Designing a minibinder for an Alphaproteobacteria surface antigen domain-containing protein

The target is a surface antigen domain-containing protein from Alphaproteobacteria.

Target sequence: MKPLAVTAFVFAAMVGFGTGSHAKPLSRIIAEMGLSPADFNVVNATADSMLENGAPPVGTERNWTSQDSGSKGTIRVRDVRDNCVHFQHLIQPEGTEQVREVRTRRCQDAGGAWILTP

Starting binder sequence: SDESERYELLALYQYKDGRIFWILNVPLDEVSEEEKEEIREAVRENYPGYDVRIYENEDGNLVIEIFPAQ

Folding the sequences together gives this model.
Amino acid sequence: MKPLAVTAFVFAAMVGFGTGSHAKPLSRIIAEMGLSPADFNVVNATADSMLENGAPPVGTERNWTSQDSGSKGTIRVRDVRDNCVHFQHLIQPEGTEQVREVRTRRCQDAGGAWILTP
Amino acid sequence: SDESERYELLALYQYKDGRIFWILNVPLDEVSEEEKEEIREAVRENYPGYDVRIYENEDGNLVIEIFPAQ
Repeated sequence: MKPLAVTAFVFAAMVGFGTGSHAKPLSRIIAEMGLSPADFNVVNATADSMLENGAPPVGTERNWTSQDSGSKGTIRVRDVRDNCVHFQHLIQPEGTEQVREVRTRRCQDAGGAWILTP
Repeated sequence: SDESERYELLALYQYKDGRIFWILNVPLDEVSEEEKEEIREAVRENYPGYDVRIYENEDGNLVIEIFPAQ
């Protein structure tokens, strides 16, 4: 076996290309999962609406859709503690059946503003 | 369904100033320069008018920071 094959050669000792099951590269995940800036505006507006009257109860849930792209999702309050609201996001970008889960947190500062605090 | 994902997406969010963050559970040194360039190309194609930085945060996780070019 050639030494160069080991370092650059994920190719020779590995399968990984050309047949059956293979890992999806991150560049393709970005292309399929990439929410547009307009989509993020809808997501952020939805989270803002859930915080309008202070921290909502755990289990509070709101759906959103982006008219520009057809992407959609759900935001749910998973926990409220330490002046923070922990959100669960289920996101389905336009053109895919896959749903992704991510978490975000918004924390209230001394002035009462809710700050995205990942 | 026929494809598995190599990376675990830990976080995806956007700040009011327009910066978008992808946080992935993979160290930067496990991402080849070729893959980094493929990521930059995908970002530029899918986010017109934005640019990209790829680095590792203090937790050892890959960060793809997408920000308005101007």

All structures here are predicted, and every outcome is computed from their interfaces rather than measured.

Q: What does Y50W, in the binder's third strand, do to predicted affinity?

A: Predicted affinity falls. Tyrosine and tryptophan both rest against target P37, and small contact shifts elsewhere do not clearly explain the drop. The starting design remains the parent, which is replaced only when a mutant outranks it.

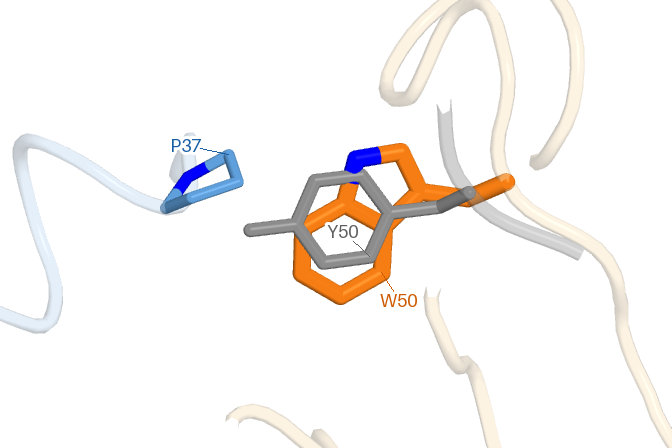
Y50W beside target P37, with the old side chain in gray, the new one in orange and the target in blue. In every panel, a dashed line is a polar contact in that particular model; the discussion ignores those that don't recur across predictions.

Q: How does a mutant with S4R in the N-terminal loop and L12Y in the first strand fare?

A: It ranks far worse, and the binder cannot be placed reliably. In the parent, S4 forms a backbone hydrogen bond with target K24, while L12 sits against target M33 and F40. Tyrosine may be too bulky for that hydrophobic spot, but either mutation could be responsible.

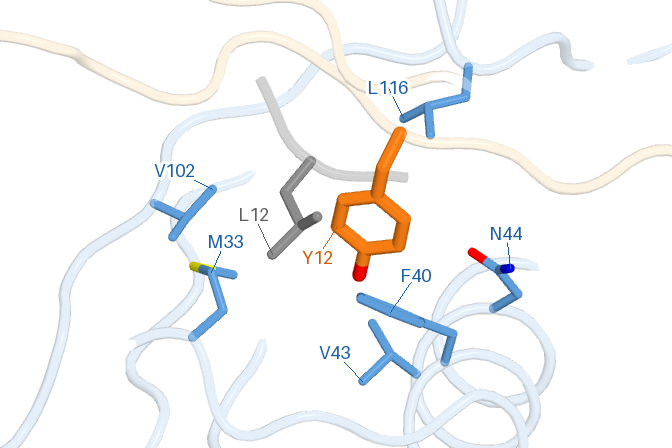
L12Y among target M33, F40, V43 and V102.

Q: What happens when the loop mutations S4D and Y47F are combined?

A: The pair is predicted to weaken binding greatly, leaving no dependable model of the complex. The parent's Y47 touches target L35 and P37 and hydrogen-bonds to the L35 backbone. Phenylalanine lacks the hydroxyl for that bond, though S4D may also disturb the link to target K24.

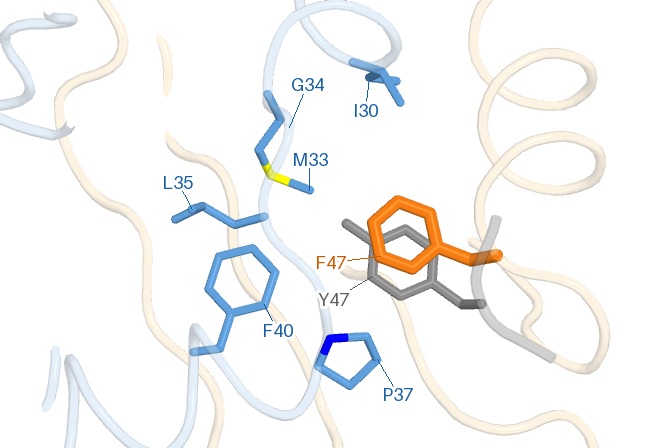
Y47F near target G34, L35 and P37.

Q: Where does Y15R, in the first strand, rank?

A: It ranks lower. The tyrosine lies against target L116 and P118. Arginine still reaches P118 but trades packing against L116 for a hydrogen bond to its backbone, and binder Y47 loses target P37. A flat ring probably covers this nonpolar patch better than a flexible, charged chain.

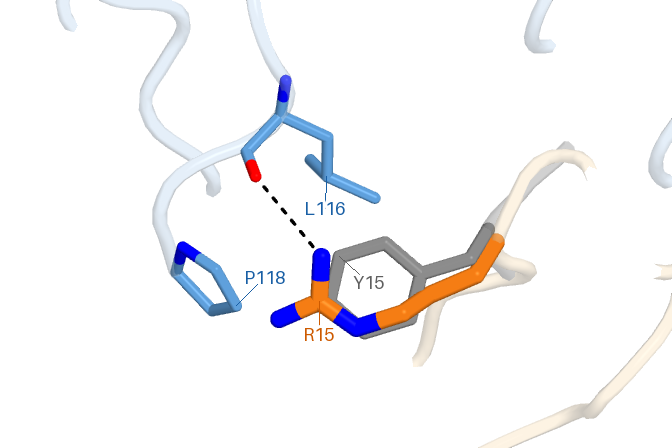
Y15R with target L116 and P118.

Q: How does Y13I, in the same strand, affect the design?

A: Predicted affinity falls sharply, and the binder's placement becomes uncertain. The parent's Y13 also covers target L116 and P118. Isoleucine is hydrophobic, but it is shorter and branches near the backbone, so it may not reach them.

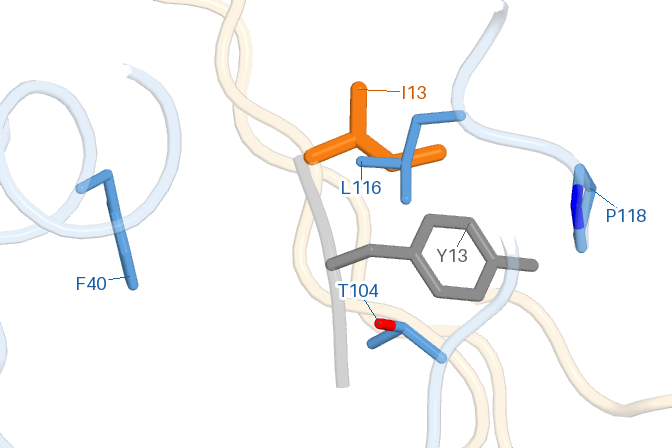
Y13I with target F40, T104, L116 and P118.

Q: What follows from A11G, also in the first strand?

A: This mutant comes out far behind in the prediction, with no reliable bound arrangement. The alanine only grazes target V102 and R103, so lost packing seems too small a cause. Glycine's flexibility may instead unsettle the strand.

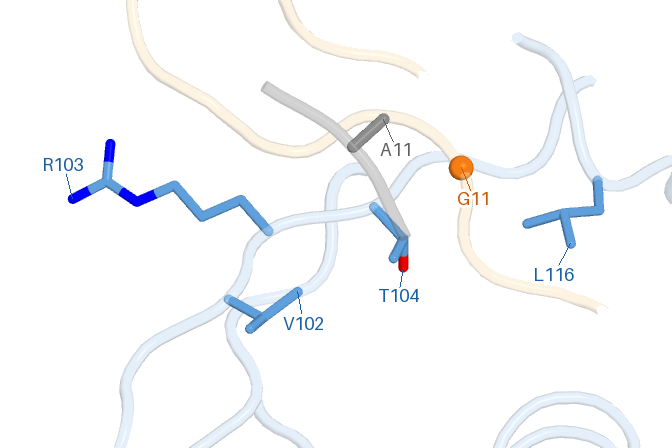
A11G near target V102, R103 and T104.

Q: How does W22I, in the second strand, compare with the parent?

A: It ranks much lower. Tryptophan spreads over target I29, I30, M33 and G34, a largely hydrophobic surface at the end of a helix. With isoleucine, no convincing complex emerges, perhaps because a small, branched side chain leaves too much of that surface uncovered.

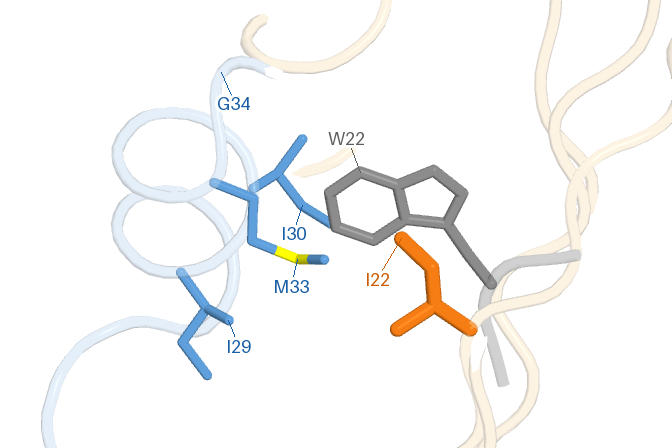
W22I facing target I29, I30, M33 and G34.

Q: What is the effect of L12I in the first strand?

A: It is predicted to weaken binding. The side chain keeps target F40 but exchanges target M33 for V102, and binder Y47 slips off target P37. Leucine and isoleucine are the same size, so shape, and possibly the reach to M33, appears to matter.

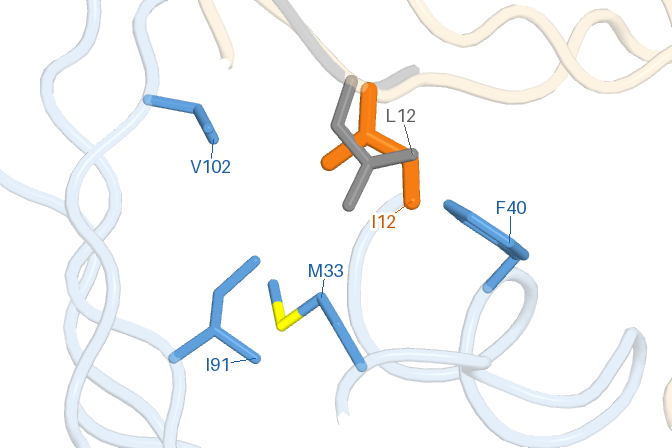
L12I among target M33, F40, I91 and V102.

Q: How does the first-strand mutation Q14W fare?

A: It ranks far worse. Glutamine lies against target F40, with its backbone hydrogen-bonded to target N44. Tryptophan contacts both and adds target V43, H89 and T104, while binder K16 gains a salt bridge to target D48. However, binder S4, Y15 and Y47 lose contacts with target K24, P118 and L35, respectively. Making room for the large ring may shift the rest of the interface.

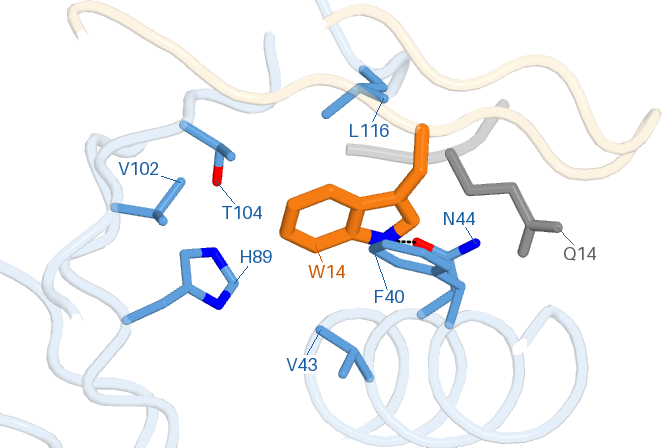
Q14W with target F40, V43, N44, H89 and T104.

Q: What does A11S, in the first strand, do?

A: Predicted affinity rises sharply, and this mutant becomes the parent. Where alanine made only glancing contact, the serine hydroxyl hydrogen-bonds to the backbone of target R103. Binder L10 gains a backbone hydrogen bond with R103 as well, and binder Y13 reaches target T104. Pairing with this target strand apparently outweighs the packing lost by binder E5 and Y47.

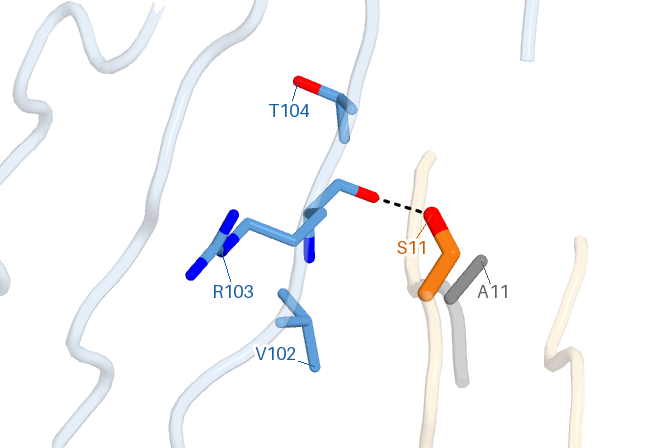
A11S beside target V102, R103 and T104.

Q: How does the new parent respond to the loop mutations D2T and Y47F?

A: The mutant ranks far lower, and its position on the target is unresolved. Binder D2 has no consistent partner, whereas Y47 holds the backbone of target L35 through its hydroxyl. Losing that bond is the likelier cause, although Y47F is not tested alone.

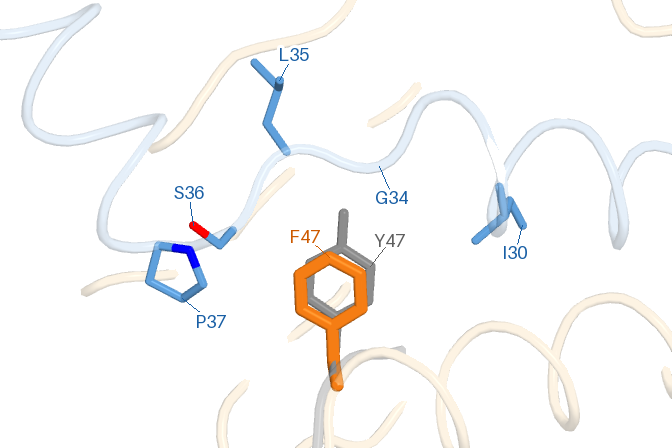
Y47F laid onto the parent's pose, near target G34, L35, S36 and P37.

Q: Where does W22F, in the second strand, rank?

A: It ranks higher and is carried forward. Phenylalanine keeps target I29, I30 and M33 while giving up G34. Binder L9 now meets target I29 and M33, and binder L12 meets M33, though binder A42 and Y50 lose contacts. Given the W22I result, a ring seems useful here, and a smaller one may let its neighbors close in.

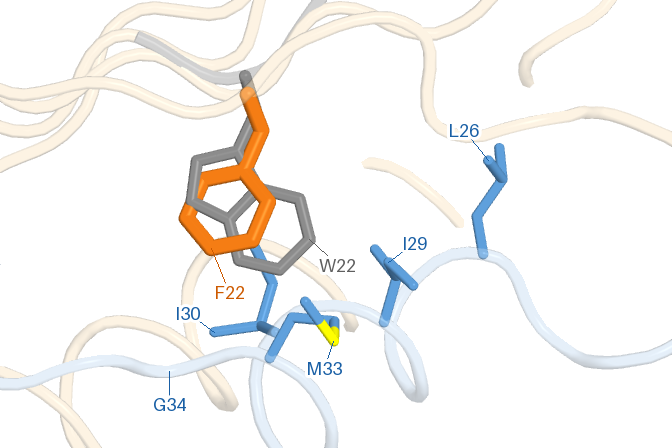
W22F with target L26, I29, I30, M33 and G34.

Q: What is predicted for Q14P in the first strand?

A: It is predicted to weaken binding greatly. Proline retains glutamine's contacts with target F40 and N44, and some new ones appear elsewhere. Yet binder L10 loses its backbone bond to target R103, while binder L9 and L12 lose target M33 and L35, respectively. Proline's constrained backbone probably distorts the strand.

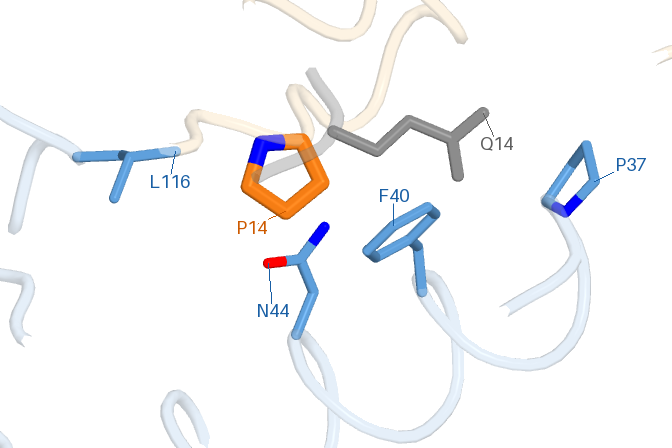
Q14P near target P37, F40, N44 and L116.

Q: How do Y13F in the first strand and L24F in the second fare together?

A: They come out ahead in the prediction, and both enter the parent. F13 keeps target L116 and P118 but leaves T104. Binder L24 only brushed target L26 and I29, whereas F24 packs against both and I30, as binder L9 and F22 give up I29. Fuller coverage of this hydrophobic helix face is a plausible reason, but the mutations' contributions cannot be separated.

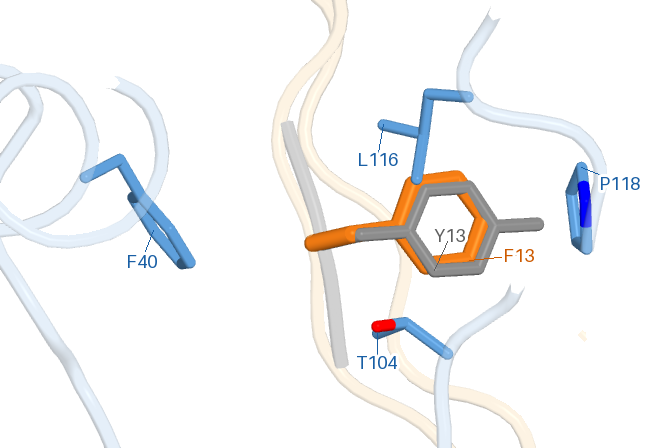
Y13F with target F40, T104, L116 and P118.

Q: What happens with N46V, at the end of the binder's helix, plus Y47V in the following loop?

A: Predicted affinity falls steeply, and no trustworthy binding geometry is found. In the parent, N46 touches target A31, while Y47 lies over target G34 and L35 and bonds to the L35 backbone. Valine has neither tyrosine's reach nor its hydroxyl, which could explain the fall, but N46V may contribute.

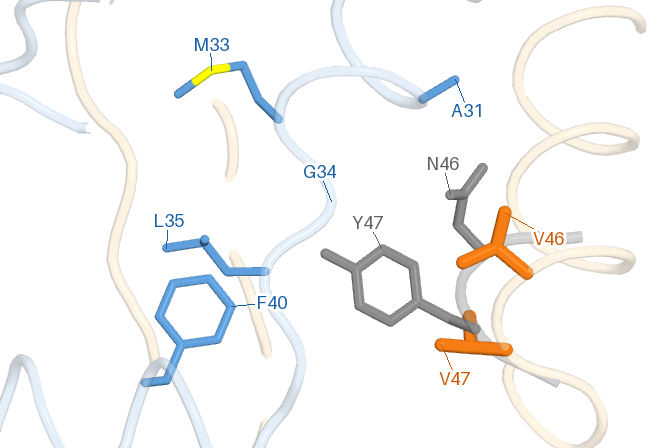
N46V and Y47V laid onto the parent's pose, near target A31, G34 and L35.

Q: How does N46D alone compare with the parent?

A: It ranks about the same and is not kept. Asparagine rests on target A31, while aspartate merely skims target I30, A31 and G34. The packing at this position seems to contribute little.

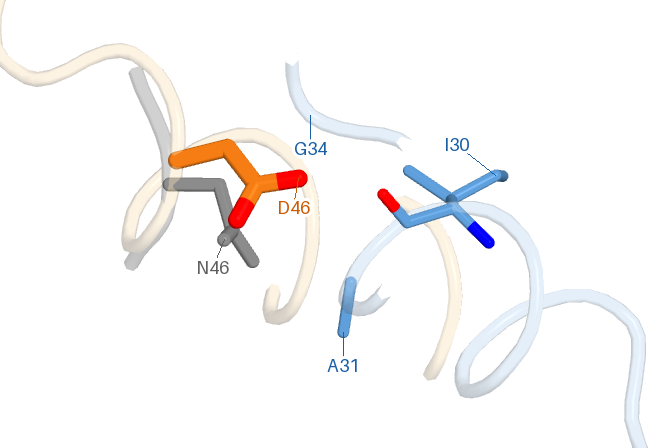
N46D beside target I30, A31 and G34.

Q: What does combining F13M in the first strand with N46L in the helix do?

A: Predicted affinity is essentially unchanged, so the parent stays. Methionine holds target L116 but loses P118, and leucine extends position 46 from target A31 to I30 and G34 as well. The effects may cancel, or both may be small. Methionine's length might explain why it is tolerated where isoleucine was not.

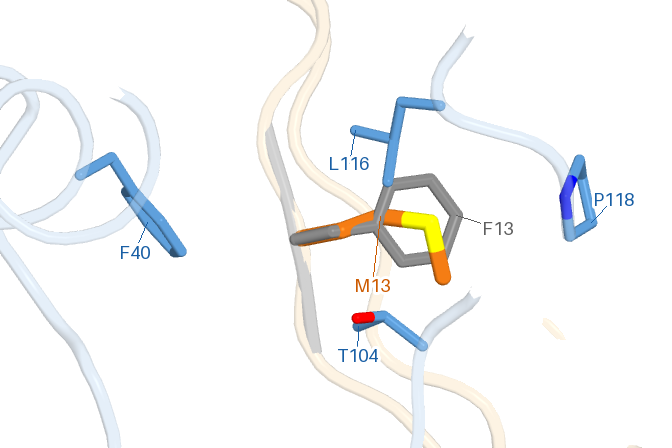
F13M with target F40, T104, L116 and P118.

Q: Where does a mutant with Y7F in the N-terminal loop and A42M in the helix rank?

A: It ranks worse and is dropped. Either ring at position 7 touches target L26, while methionine meets target I30 and A31 in place of alanine's contact with S27. Binder E3 loses its salt bridge to target R28, and binder E3 and S4 both let go of target K24. That loosened loop may account for the result, though it cannot be assigned to either mutation.

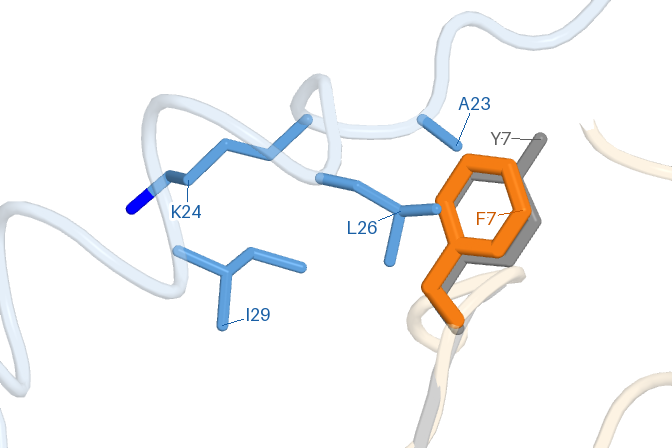
Y7F near target A23, K24, L26 and I29.

Q: What is the effect of I20M in the second strand?

A: The mutant comes out about level in the prediction, and the parent is retained. Isoleucine and methionine both lean on target F40, suggesting that either hydrophobic shape serves.

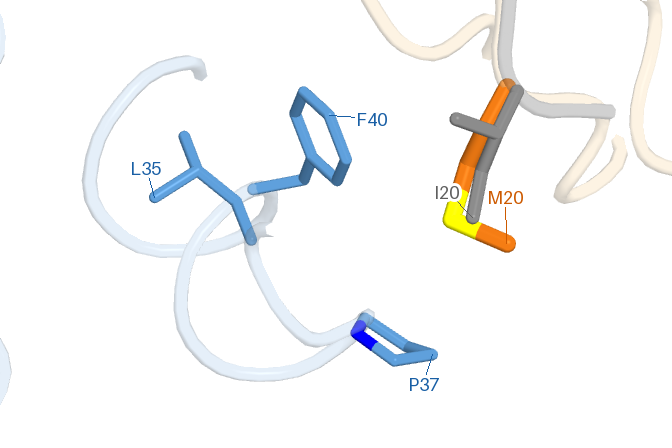
I20M with target L35, P37 and F40.

The best design overall carries A11S, Y13F, W22F and L24F. It ranks far better than the start, and its interface is predicted with confidence.

Final binder sequence: SDESERYELLSLFQYKDGRIFFIFNVPLDEVSEEEKEEIREAVRENYPGYDVRIYENEDGNLVIEIFPAQ

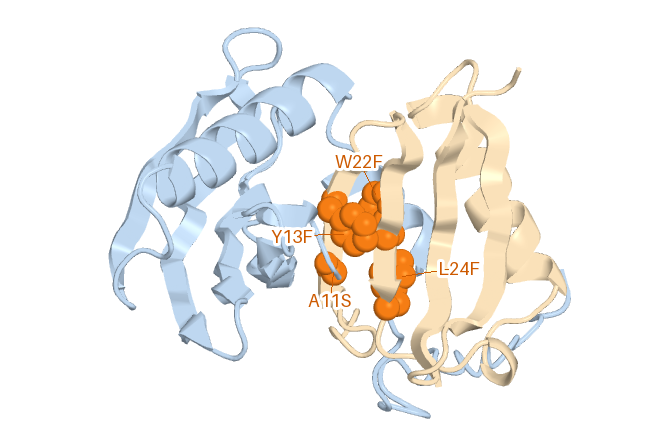
The final complex, with the target in pale blue, the binder in pale orange and the side chains that differ from the start as orange spheres.

Against this target, the predictions favor a first strand that pairs with the backbone of target R103, through the binder's L10 backbone and a serine at position 11. Along that strand they favor leucine at 12 against target M33 and F40, glutamine at 14 beside target F40 and N44, and aromatic rings at 13 and 15 over target L116 and P118. Methionine at 13 is tolerated, at least alongside N46L.

The target's hydrophobic helix face, formed by L26, I29, I30 and M33, is best matched in these models by phenylalanines at binder positions 22 and 24, though L24F is tested only with Y13F. Binder Y47 looks worth keeping for its hydrogen bond to the target L35 backbone, since every mutant replacing it ranks far worse, albeit always with a second mutation. Binder positions 20 and 46 allow some variation.

The predictions disfavor glycine at binder position 11, proline or tryptophan at 14, isoleucine at 12, 13 or 22, arginine at 15 and tryptophan at 50. They also suggest avoiding changes that pull the binder's N-terminal loop away from target K24 and R28.